# Mapping a nanobody interface on a META domain-containing protein

## The covered surface

The surface covered by the binder is a patch of β-strands and neighbouring loops on a META domain-containing protein from a Microthrixaceae bacterium. The patch mixes aromatic, histidine, aliphatic and acidic side chains. The binder is a nanobody, a single antibody domain that reaches its target mainly through three loops, CDR1, CDR2 and CDR3.

Target sequence: MQSDPLDATRWALEYLTLDGVSHMVSGRRVPEIAFLDGRVSADDGVNFAEGTYELEKDSFSASVSSTTSLSYPQEALPEHDLFEHLSSAHAAVLHGDFLHLRFGEGDNELVYHYEEEGAPA

Starting nanobody sequence: QVQLQESGGGLVQAGDSLRLSCTTSGSTYSIHLAGWFRQAPGEEREFGASIDNGGNTNYADSVKGRFTISRDNAKNTVYLQMNSLKAEDTAVYYCAAVLRSVESPPGIDYYWGQGTQVTVSS

Numbering runs sequentially along each chain, not by an antibody scheme. All structures and all changes in binding described here are computed by a structure prediction model; none is measured at the bench.

In the starting model, CDR1 places His32 and Leu33 against target Tyr15 and Ser22, and Leu33 also meets target Met24. In CDR2, Ser50 packs on Met24, Asn56 on target Val21, Asp52 hydrogen-bonds to the backbone of Ser22, and Asn58 hydrogen-bonds to target His23. In CDR3, Val98 and Ile108 lie on Tyr15, Ile108 also reaches target His100, and Tyr110 packs on target Glu14 and Phe98. Framework residues Phe37 and Phe47 add contacts with Met24 and target Ser26. Framework Asp61 sits near target Glu75, a pairing of like charges.

## Trial 1: A96V, A97D and D109R

All three mutations fall in CDR3 of the starting design, the first incumbent. Ala96 and Ala97 only graze target Met24, and Asp109 makes similarly slight contact with target Phe98.

When A96V, A97D and D109R are modeled together, the complex with the target is predicted to be strongly destabilized. The incumbent stays. The new side chains have no reliable placement, so their contacts cannot be read. One possible reason is the altered charge at positions 97 and 109, but the trial does not separate the mutations.

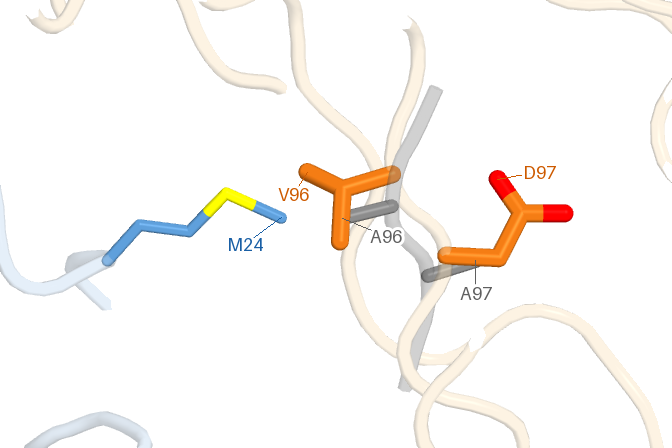
Close-up of A96V and A97D beside target Met24, with the old side chains gray, the new ones orange and the target residue blue. In every panel, a dashed line is a polar contact in that particular model; the discussion ignores those that don't recur across predictions.

## Trial 2: D52V, R100E and P106Y

Asp52 in CDR2 hydrogen-bonds to the backbone of target Ser22. In CDR3, Arg100 has no lasting contact and Pro106 just brushes target His95.

Binder with D52V, R100E and P106Y: a much weaker predicted hit than the incumbent, which is retained. The model gives no dependable interface for the variant. Valine's side chain cannot form the hydrogen bond that aspartate makes, a plausible part of the loss, though the other two mutations may contribute.

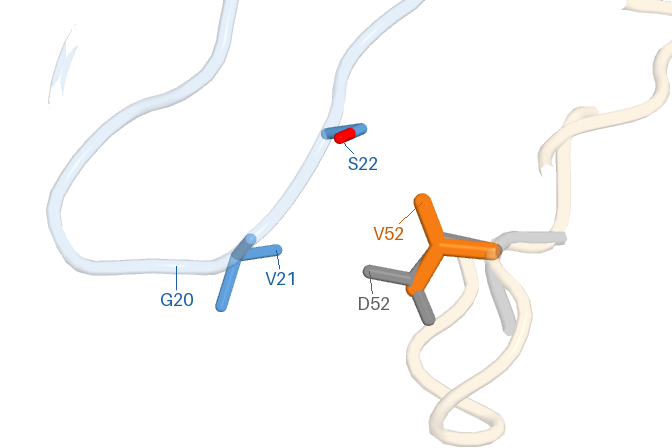
Close-up of D52V, the variant laid onto the earlier design's pose, with target Gly20, Val21 and Ser22.

## Trial 3: D52S, I108S and D109I

Here Asp52 again starts with its bond to the Ser22 backbone. Ile108 packs on target Tyr15 and His100, and Asp109 lightly touches target Phe98.

The likely effect of D52S, I108S and D109I is that predicted binding gets weaker, and the incumbent is kept. The new contacts remain unresolved. Serine at 108 is smaller and more polar than isoleucine, which may cost hydrophobic packing; the shares of the other two mutations are unknown.

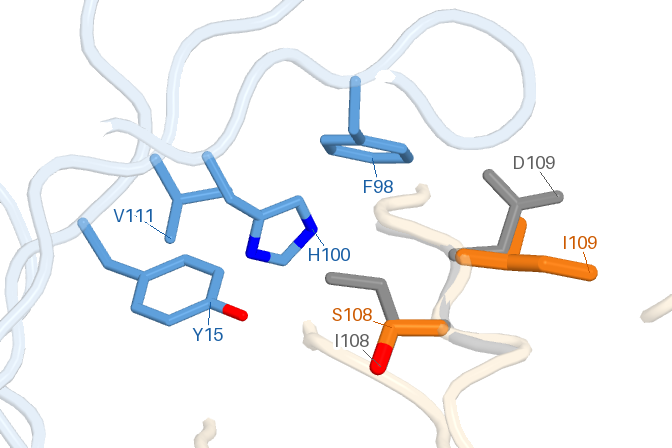
Close-up of I108S and D109I, with target Tyr15, Phe98, His100 and Val111.

## Trial 4: L33F

Leu33 in CDR1 packs on target Tyr15, Ser22 and Met24. This single mutation replaces its flexible aliphatic side chain with an aromatic ring.

It seems that the L33F variant binds the target far less strongly than the incumbent, according to the prediction. The starting design remains in place. No trustworthy pose shows where Phe33 goes. Because this mutation stands alone, the loss belongs to it; the larger, more rigid ring probably fits poorly in leucine's place.

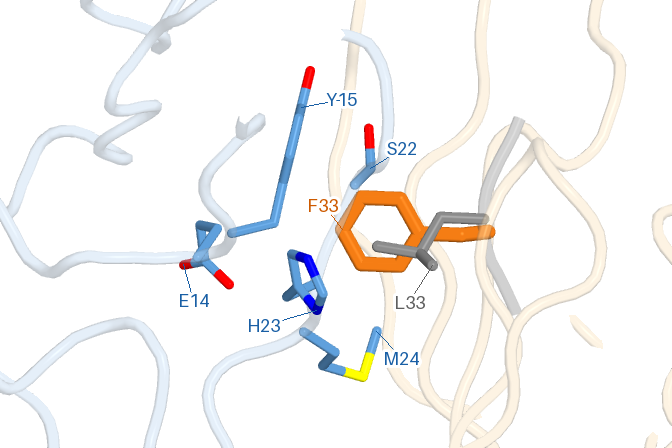
Close-up of L33F, with target Glu14, Tyr15, Ser22, His23 and Met24.

## Trial 5: G35D, D52L and Y110W

Gly35 in CDR1 comes close to target Met24 without real packing. Asp52 holds the Ser22 backbone, and Tyr110 in CDR3 packs on target Glu14 and Phe98.

When G35D, D52L and Y110W are modeled together, the complex is predicted to be strongly destabilized, so the incumbent carries on. The modelled interface is too uncertain to describe. Leucine at 52 lacks a side chain able to hydrogen-bond, and G35D adds charge near a nonpolar methionine; either could hurt, and the trial cannot say which does.

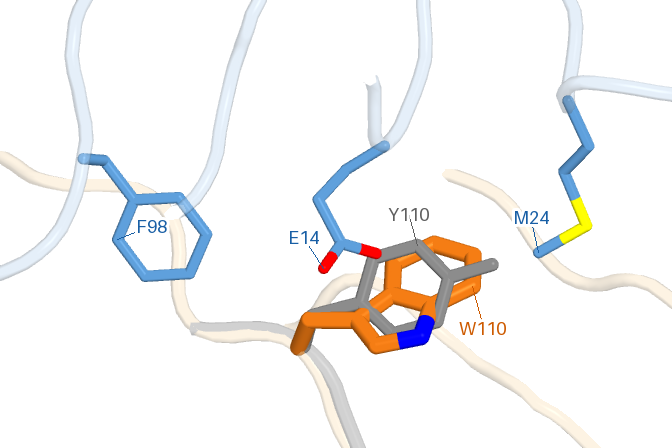
Close-up of Y110W, the variant laid onto the earlier design's pose, with target Glu14, Met24 and Phe98.

## Trial 6: P106Y

Pro106 in CDR3 makes only slight contact with target His95. The mutation puts a large aromatic side chain with a polar hydroxyl there.

Binder with P106Y: a much stronger predicted hit than the incumbent, which it replaces. Tyr106 packs on target Val93, His95 and His100, and its backbone hydrogen-bonds to His95. Elsewhere, binder Arg100 gains a hydrogen bond to target Tyr15 and a salt bridge with target Glu109. The added aromatic surface likely accounts for much of the gain. It also suggests that the trouble in Trial 2 lay with D52V, R100E or both.

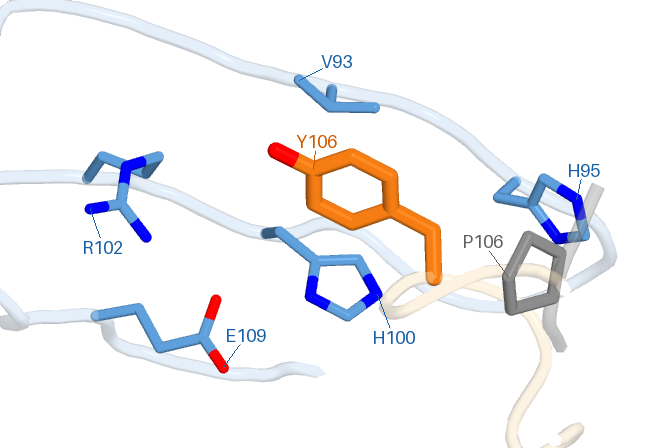
Close-up of P106Y, the old binder laid onto the new pose, with target Val93, His95, His100, Arg102 and Glu109.

## Trial 7: L33F, N56L and A96I

With Tyr106 in place, Leu33 packs on target Tyr15, Ser22, His23 and Met24. Asn56 packs on target Val21, and Ala96 skims Met24.

The likely effect of L33F, N56L and A96I is that predicted binding gets much weaker; the P106Y design stays the incumbent. None of the three new side chains is placed with confidence. The aromatic ring at 33 is a likely contributor, given its result alone in Trial 4, but N56L and A96I are not tested separately.

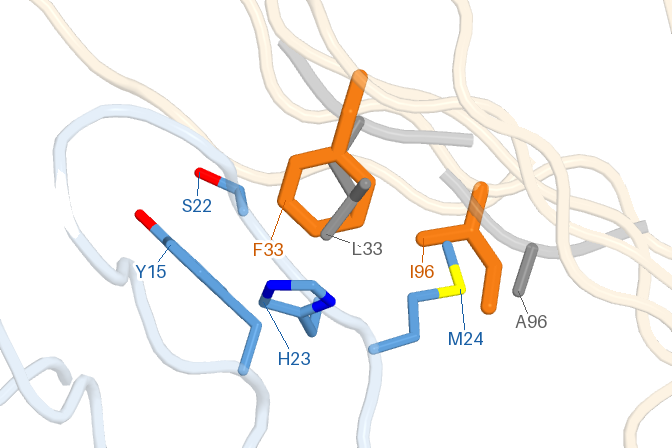
Close-up of L33F and A96I, with target Tyr15, Ser22, His23 and Met24.

## Trial 8: H32Y, N58W and I108M

His32 packs on target Tyr15 and hydrogen-bonds to Ser22. Asn58 hydrogen-bonds to target His23, while Ile108 packs on Tyr15, Phe98 and His100.

It seems that the H32Y, N58W and I108M variant binds the target far less strongly than the incumbent in the model's prediction, and it is set aside. Tyr32 keeps both of histidine's contacts. Trp58 packs on Val21 and His23 in place of the hydrogen bond, Met108 has only marginal contact with Tyr15 and Phe98, and the Arg100–Glu109 salt bridge disappears. Thinner packing at 108 and the lost charge pairing plausibly contribute.

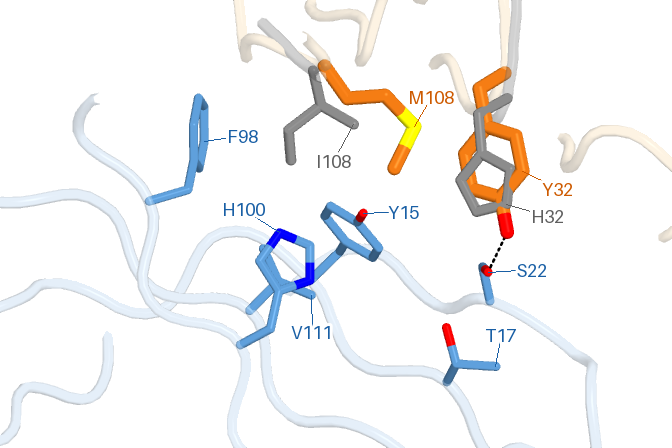
Close-up of I108M and H32Y, with target Tyr15, Thr17, Ser22, Phe98, His100 and Val111.

## Trial 9: H32V, N56Q and V98F

His32 contacts target Tyr15 and Ser22, Asn56 packs on Val21, and Val98 in CDR3 packs on Tyr15.

When H32V, N56Q and V98F are modeled together, the complex is predicted to be strongly destabilized, leaving the incumbent unchanged. The new contacts cannot be assigned. H32V removes an aromatic ring and V98F adds one, both beside Tyr15, so a disturbed fit there is possible but unproven.

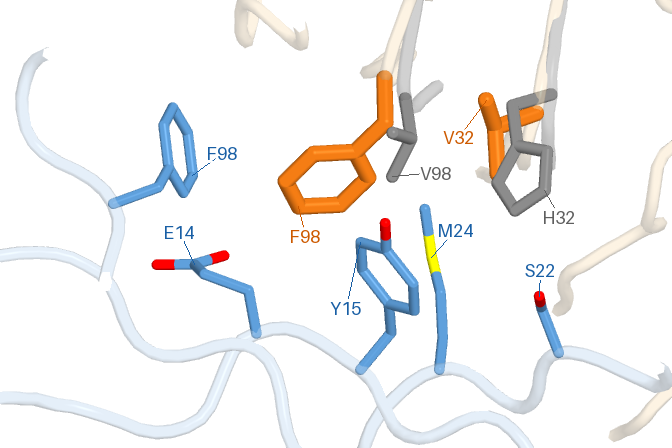
Close-up of V98F and H32V, with target Glu14, Tyr15, Ser22, Met24 and Phe98.

## Trial 10: L33F, A34S and D52S

Leu33 packs on target Tyr15, Ser22, His23 and Met24; neighbouring Ala34 scarcely meets Met24. Asp52 both packs on Ser22 and hydrogen-bonds to its backbone.

Binder with L33F, A34S and D52S: a much weaker predicted hit than the incumbent, which holds its place. The variant's interface is unresolved. L33F is again a likely contributor, while any added cost from A34S or D52S stays hidden.

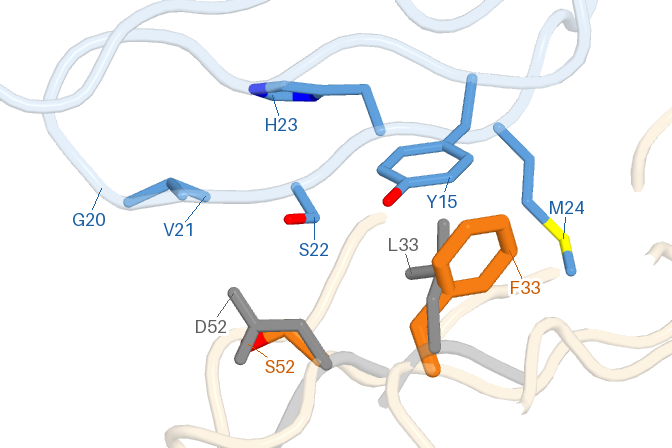
Close-up of L33F and D52S, the variant laid onto the earlier design's pose, with target Tyr15, Gly20, Val21, Ser22, His23 and Met24.

## Trial 11: A96V

Ala96 just reaches target Met24. Valine adds a little hydrophobic bulk, this time without companion mutations.

The likely effect of A96V is that predicted binding gets neither stronger nor weaker, and the incumbent is not replaced. Val96 does pack on Met24, yet this extra contact brings no clear benefit. Valine therefore seems tolerated here, making A96V an unlikely main cause of the loss in Trial 1.

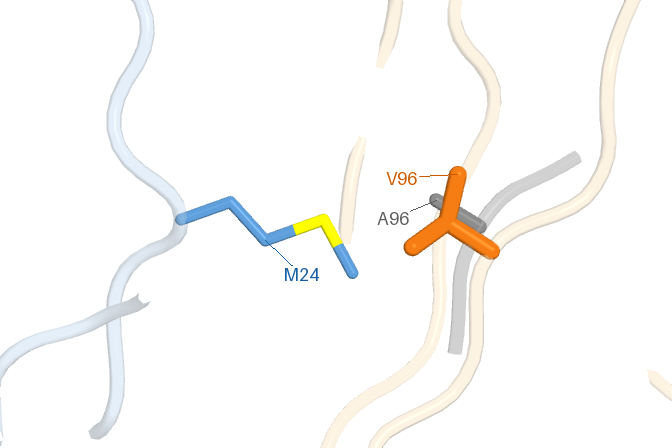
Close-up of A96V, with target Met24.

## Trial 12: I108N

Ile108 packs on target Tyr15, Phe98 and His100. Asparagine is polar and lacks isoleucine's branched hydrocarbon surface.

It seems that the I108N variant binds the target less strongly than the incumbent, as predicted, so Ile108 is retained. Asn108 packs only on Phe98, losing Tyr15 and His100. Reduced hydrophobic contact is the likely reason, and here the mutation acts alone.

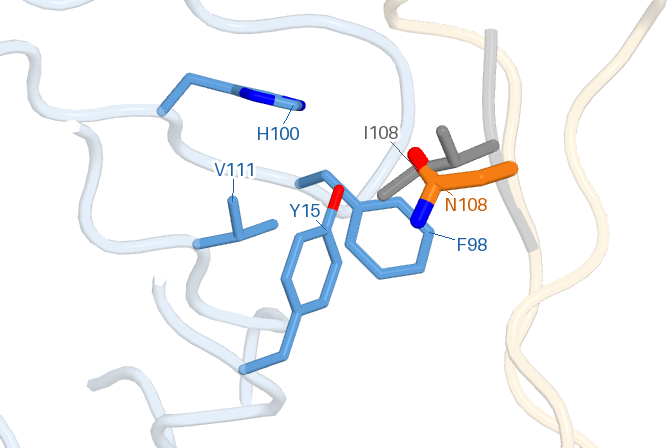
Close-up of I108N, with target Tyr15, Phe98, His100 and Val111.

## Trial 13: S50N, D52E and Y110W

Ser50 packs on target Met24, Asp52 engages Ser22 by packing and a backbone-directed hydrogen bond, and Tyr110 packs on Glu14 and Met24.

When S50N, D52E and Y110W are modeled together, the complex is predicted to be strongly destabilized; the incumbent persists. No clear pose emerges. All three side chains grow, so crowding is possible. Notably, D52E preserves the negative charge, so charge alone does not secure the interface.

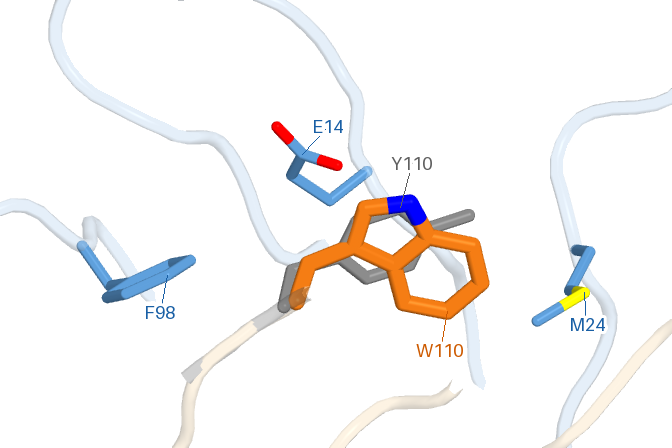
Close-up of Y110W, the variant laid onto the earlier design's pose, with target Glu14, Met24 and Phe98.

## Trial 14: A97L

Ala97 has a slight contact with target Met24. Leucine offers a longer hydrophobic side chain.

Binder with A97L: a predicted hit comparable to the incumbent, which is kept. Leu97 finds no lasting target contact, and Arg100 loses its hydrogen bond to Tyr15. The extra bulk probably goes unused, and that hydrogen bond appears to matter little by itself.

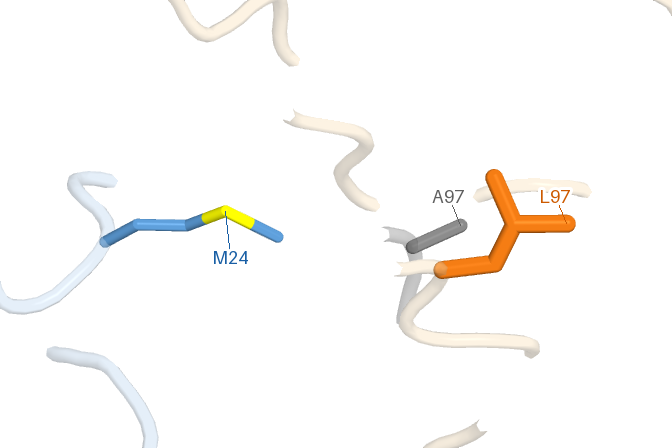
Close-up of A97L, with target Met24.

## Trial 15: S30P, G107D and I108V

Ser30 in CDR1 lacks a steady target contact. Gly107 barely meets target His95, while Ile108 packs on Tyr15, Phe98 and His100.

The likely effect of S30P, G107D and I108V is that predicted binding gets stronger, and this variant becomes the incumbent. Pro30 still makes no steady contact. Asp107 packs on His95, Val108 keeps Phe98 and His100, and the backbone of Tyr106 gains a hydrogen bond to His100, although Arg100 loses its bond to Tyr15. Valine likely works at 108 because it remains hydrophobic, but the gain belongs to the three mutations jointly.

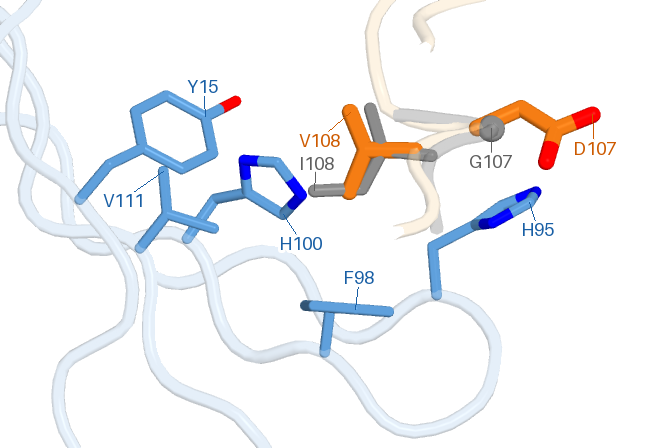
Close-up of I108V and G107D, with target Tyr15, His95, Phe98, His100 and Val111.

## Trial 16: H32F, V102T and Y110P

His32 packs on target Tyr15 and hydrogen-bonds to Ser22. Val102 in CDR3 has no steady contact, and Tyr110 packs on Glu14 and Met24.

It seems that the H32F, V102T and Y110P variant binds the target more strongly than the incumbent, by prediction, and it takes over. Phe32 packs on Tyr15 and Ser22, Thr102 remains without steady contact, and Pro110 packs on Glu14 and Phe98. Leu33's contact with His23, the Arg100–Glu109 salt bridge and Asp107's packing on His95 are lost. An aromatic ring at 32 plausibly preserves the key packing, but the contacts do not fully explain the improvement.

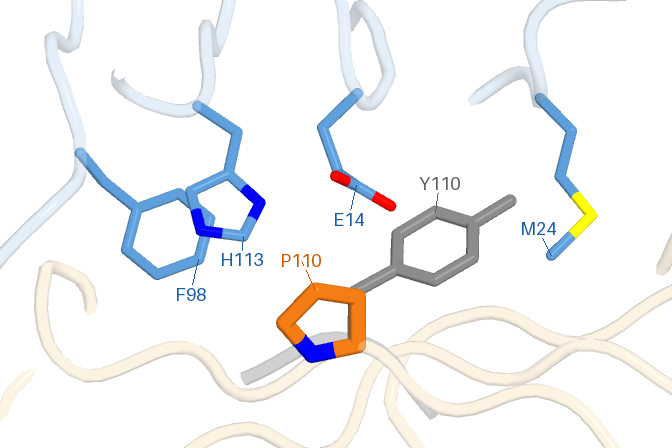
Close-up of Y110P, with target Glu14, Met24, Phe98 and His113.

## Trial 17: L33S, D52N and P110K

Leu33 packs on target Tyr15, Ser22 and Met24. Asp52 packs on Ser22 and bonds to its backbone, and Pro110 rests on Glu14 and Phe98.

When L33S, D52N and P110K are modeled together, the complex is predicted to be strongly destabilized, and the incumbent survives. The replacements have no reliable contacts. L33S removes hydrophobic bulk from a central position, a likely cost, though D52N and P110K may share the blame.

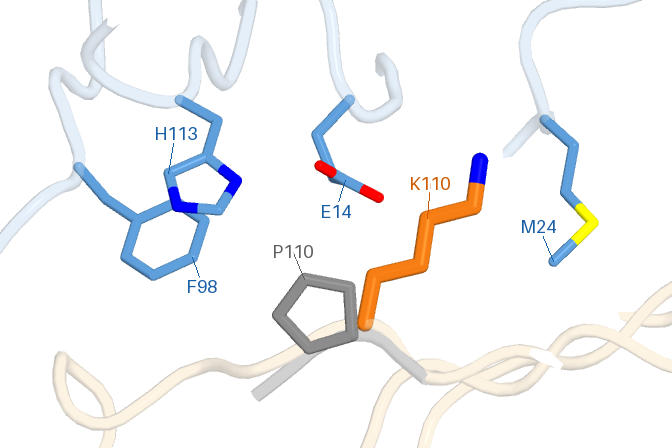
Close-up of P110K, the variant laid onto the earlier design's pose, with target Glu14, Met24, Phe98 and His113.

## The final design

The best design is the one reached in Trial 16. It carries S30P, H32F, V102T, P106Y, G107D, I108V and Y110P, and its predicted binding is far stronger than that of the starting nanobody.

Final nanobody sequence: QVQLQESGGGLVQAGDSLRLSCTTSGSTYPIFLAGWFRQAPGEEREFGASIDNGGNTNYADSVKGRFTISRDNAKNTVYLQMNSLKAEDTAVYYCAAVLRSTESPYDVDPYWGQGTQVTVSS

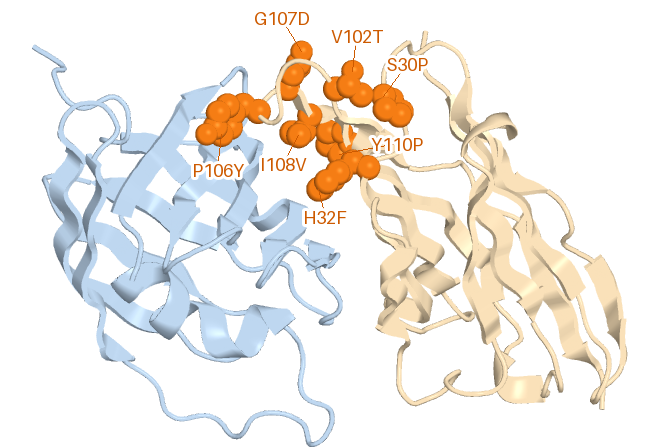
The whole final complex, target pale blue and binder pale orange, with side chains that differ from the start shown as orange spheres.

## What this target wants from a binder

The predictions favor a large aromatic side chain at binder position 106, where tyrosine covers target Val93, His95 and His100. This is the clearest single gain. Position 33 favors leucine against Tyr15, Ser22 and Met24: phenylalanine fails alone, and serine appears in a failed combination.

Position 108 favors a compact, branched hydrophobic residue. Isoleucine and valine both appear in strong designs, asparagine weakens binding alone, and serine and methionine occur only in weaker combinations. At position 32, an aromatic ring facing Tyr15 looks useful; phenylalanine belongs to an improved combination, whereas tyrosine and valine appear in failed ones whose causes are unresolved.

Keeping Asp52 beside the Ser22 backbone is prudent. Every combination that replaces it is predicted to be weaker, though no trial tests it alone. Position 110 accepts proline in an improved combination, while tryptophan and lysine appear only in failed ones. Positions 96 and 97 tolerate valine and leucine, respectively, without clear benefit.

Overall, the predictions favor shape-matched hydrophobic and aromatic contacts across the Tyr15, Met24, Phe98 and His100 surface. They advise against an oversized ring at 33, polar replacement at 108, and casual changes to Asp52.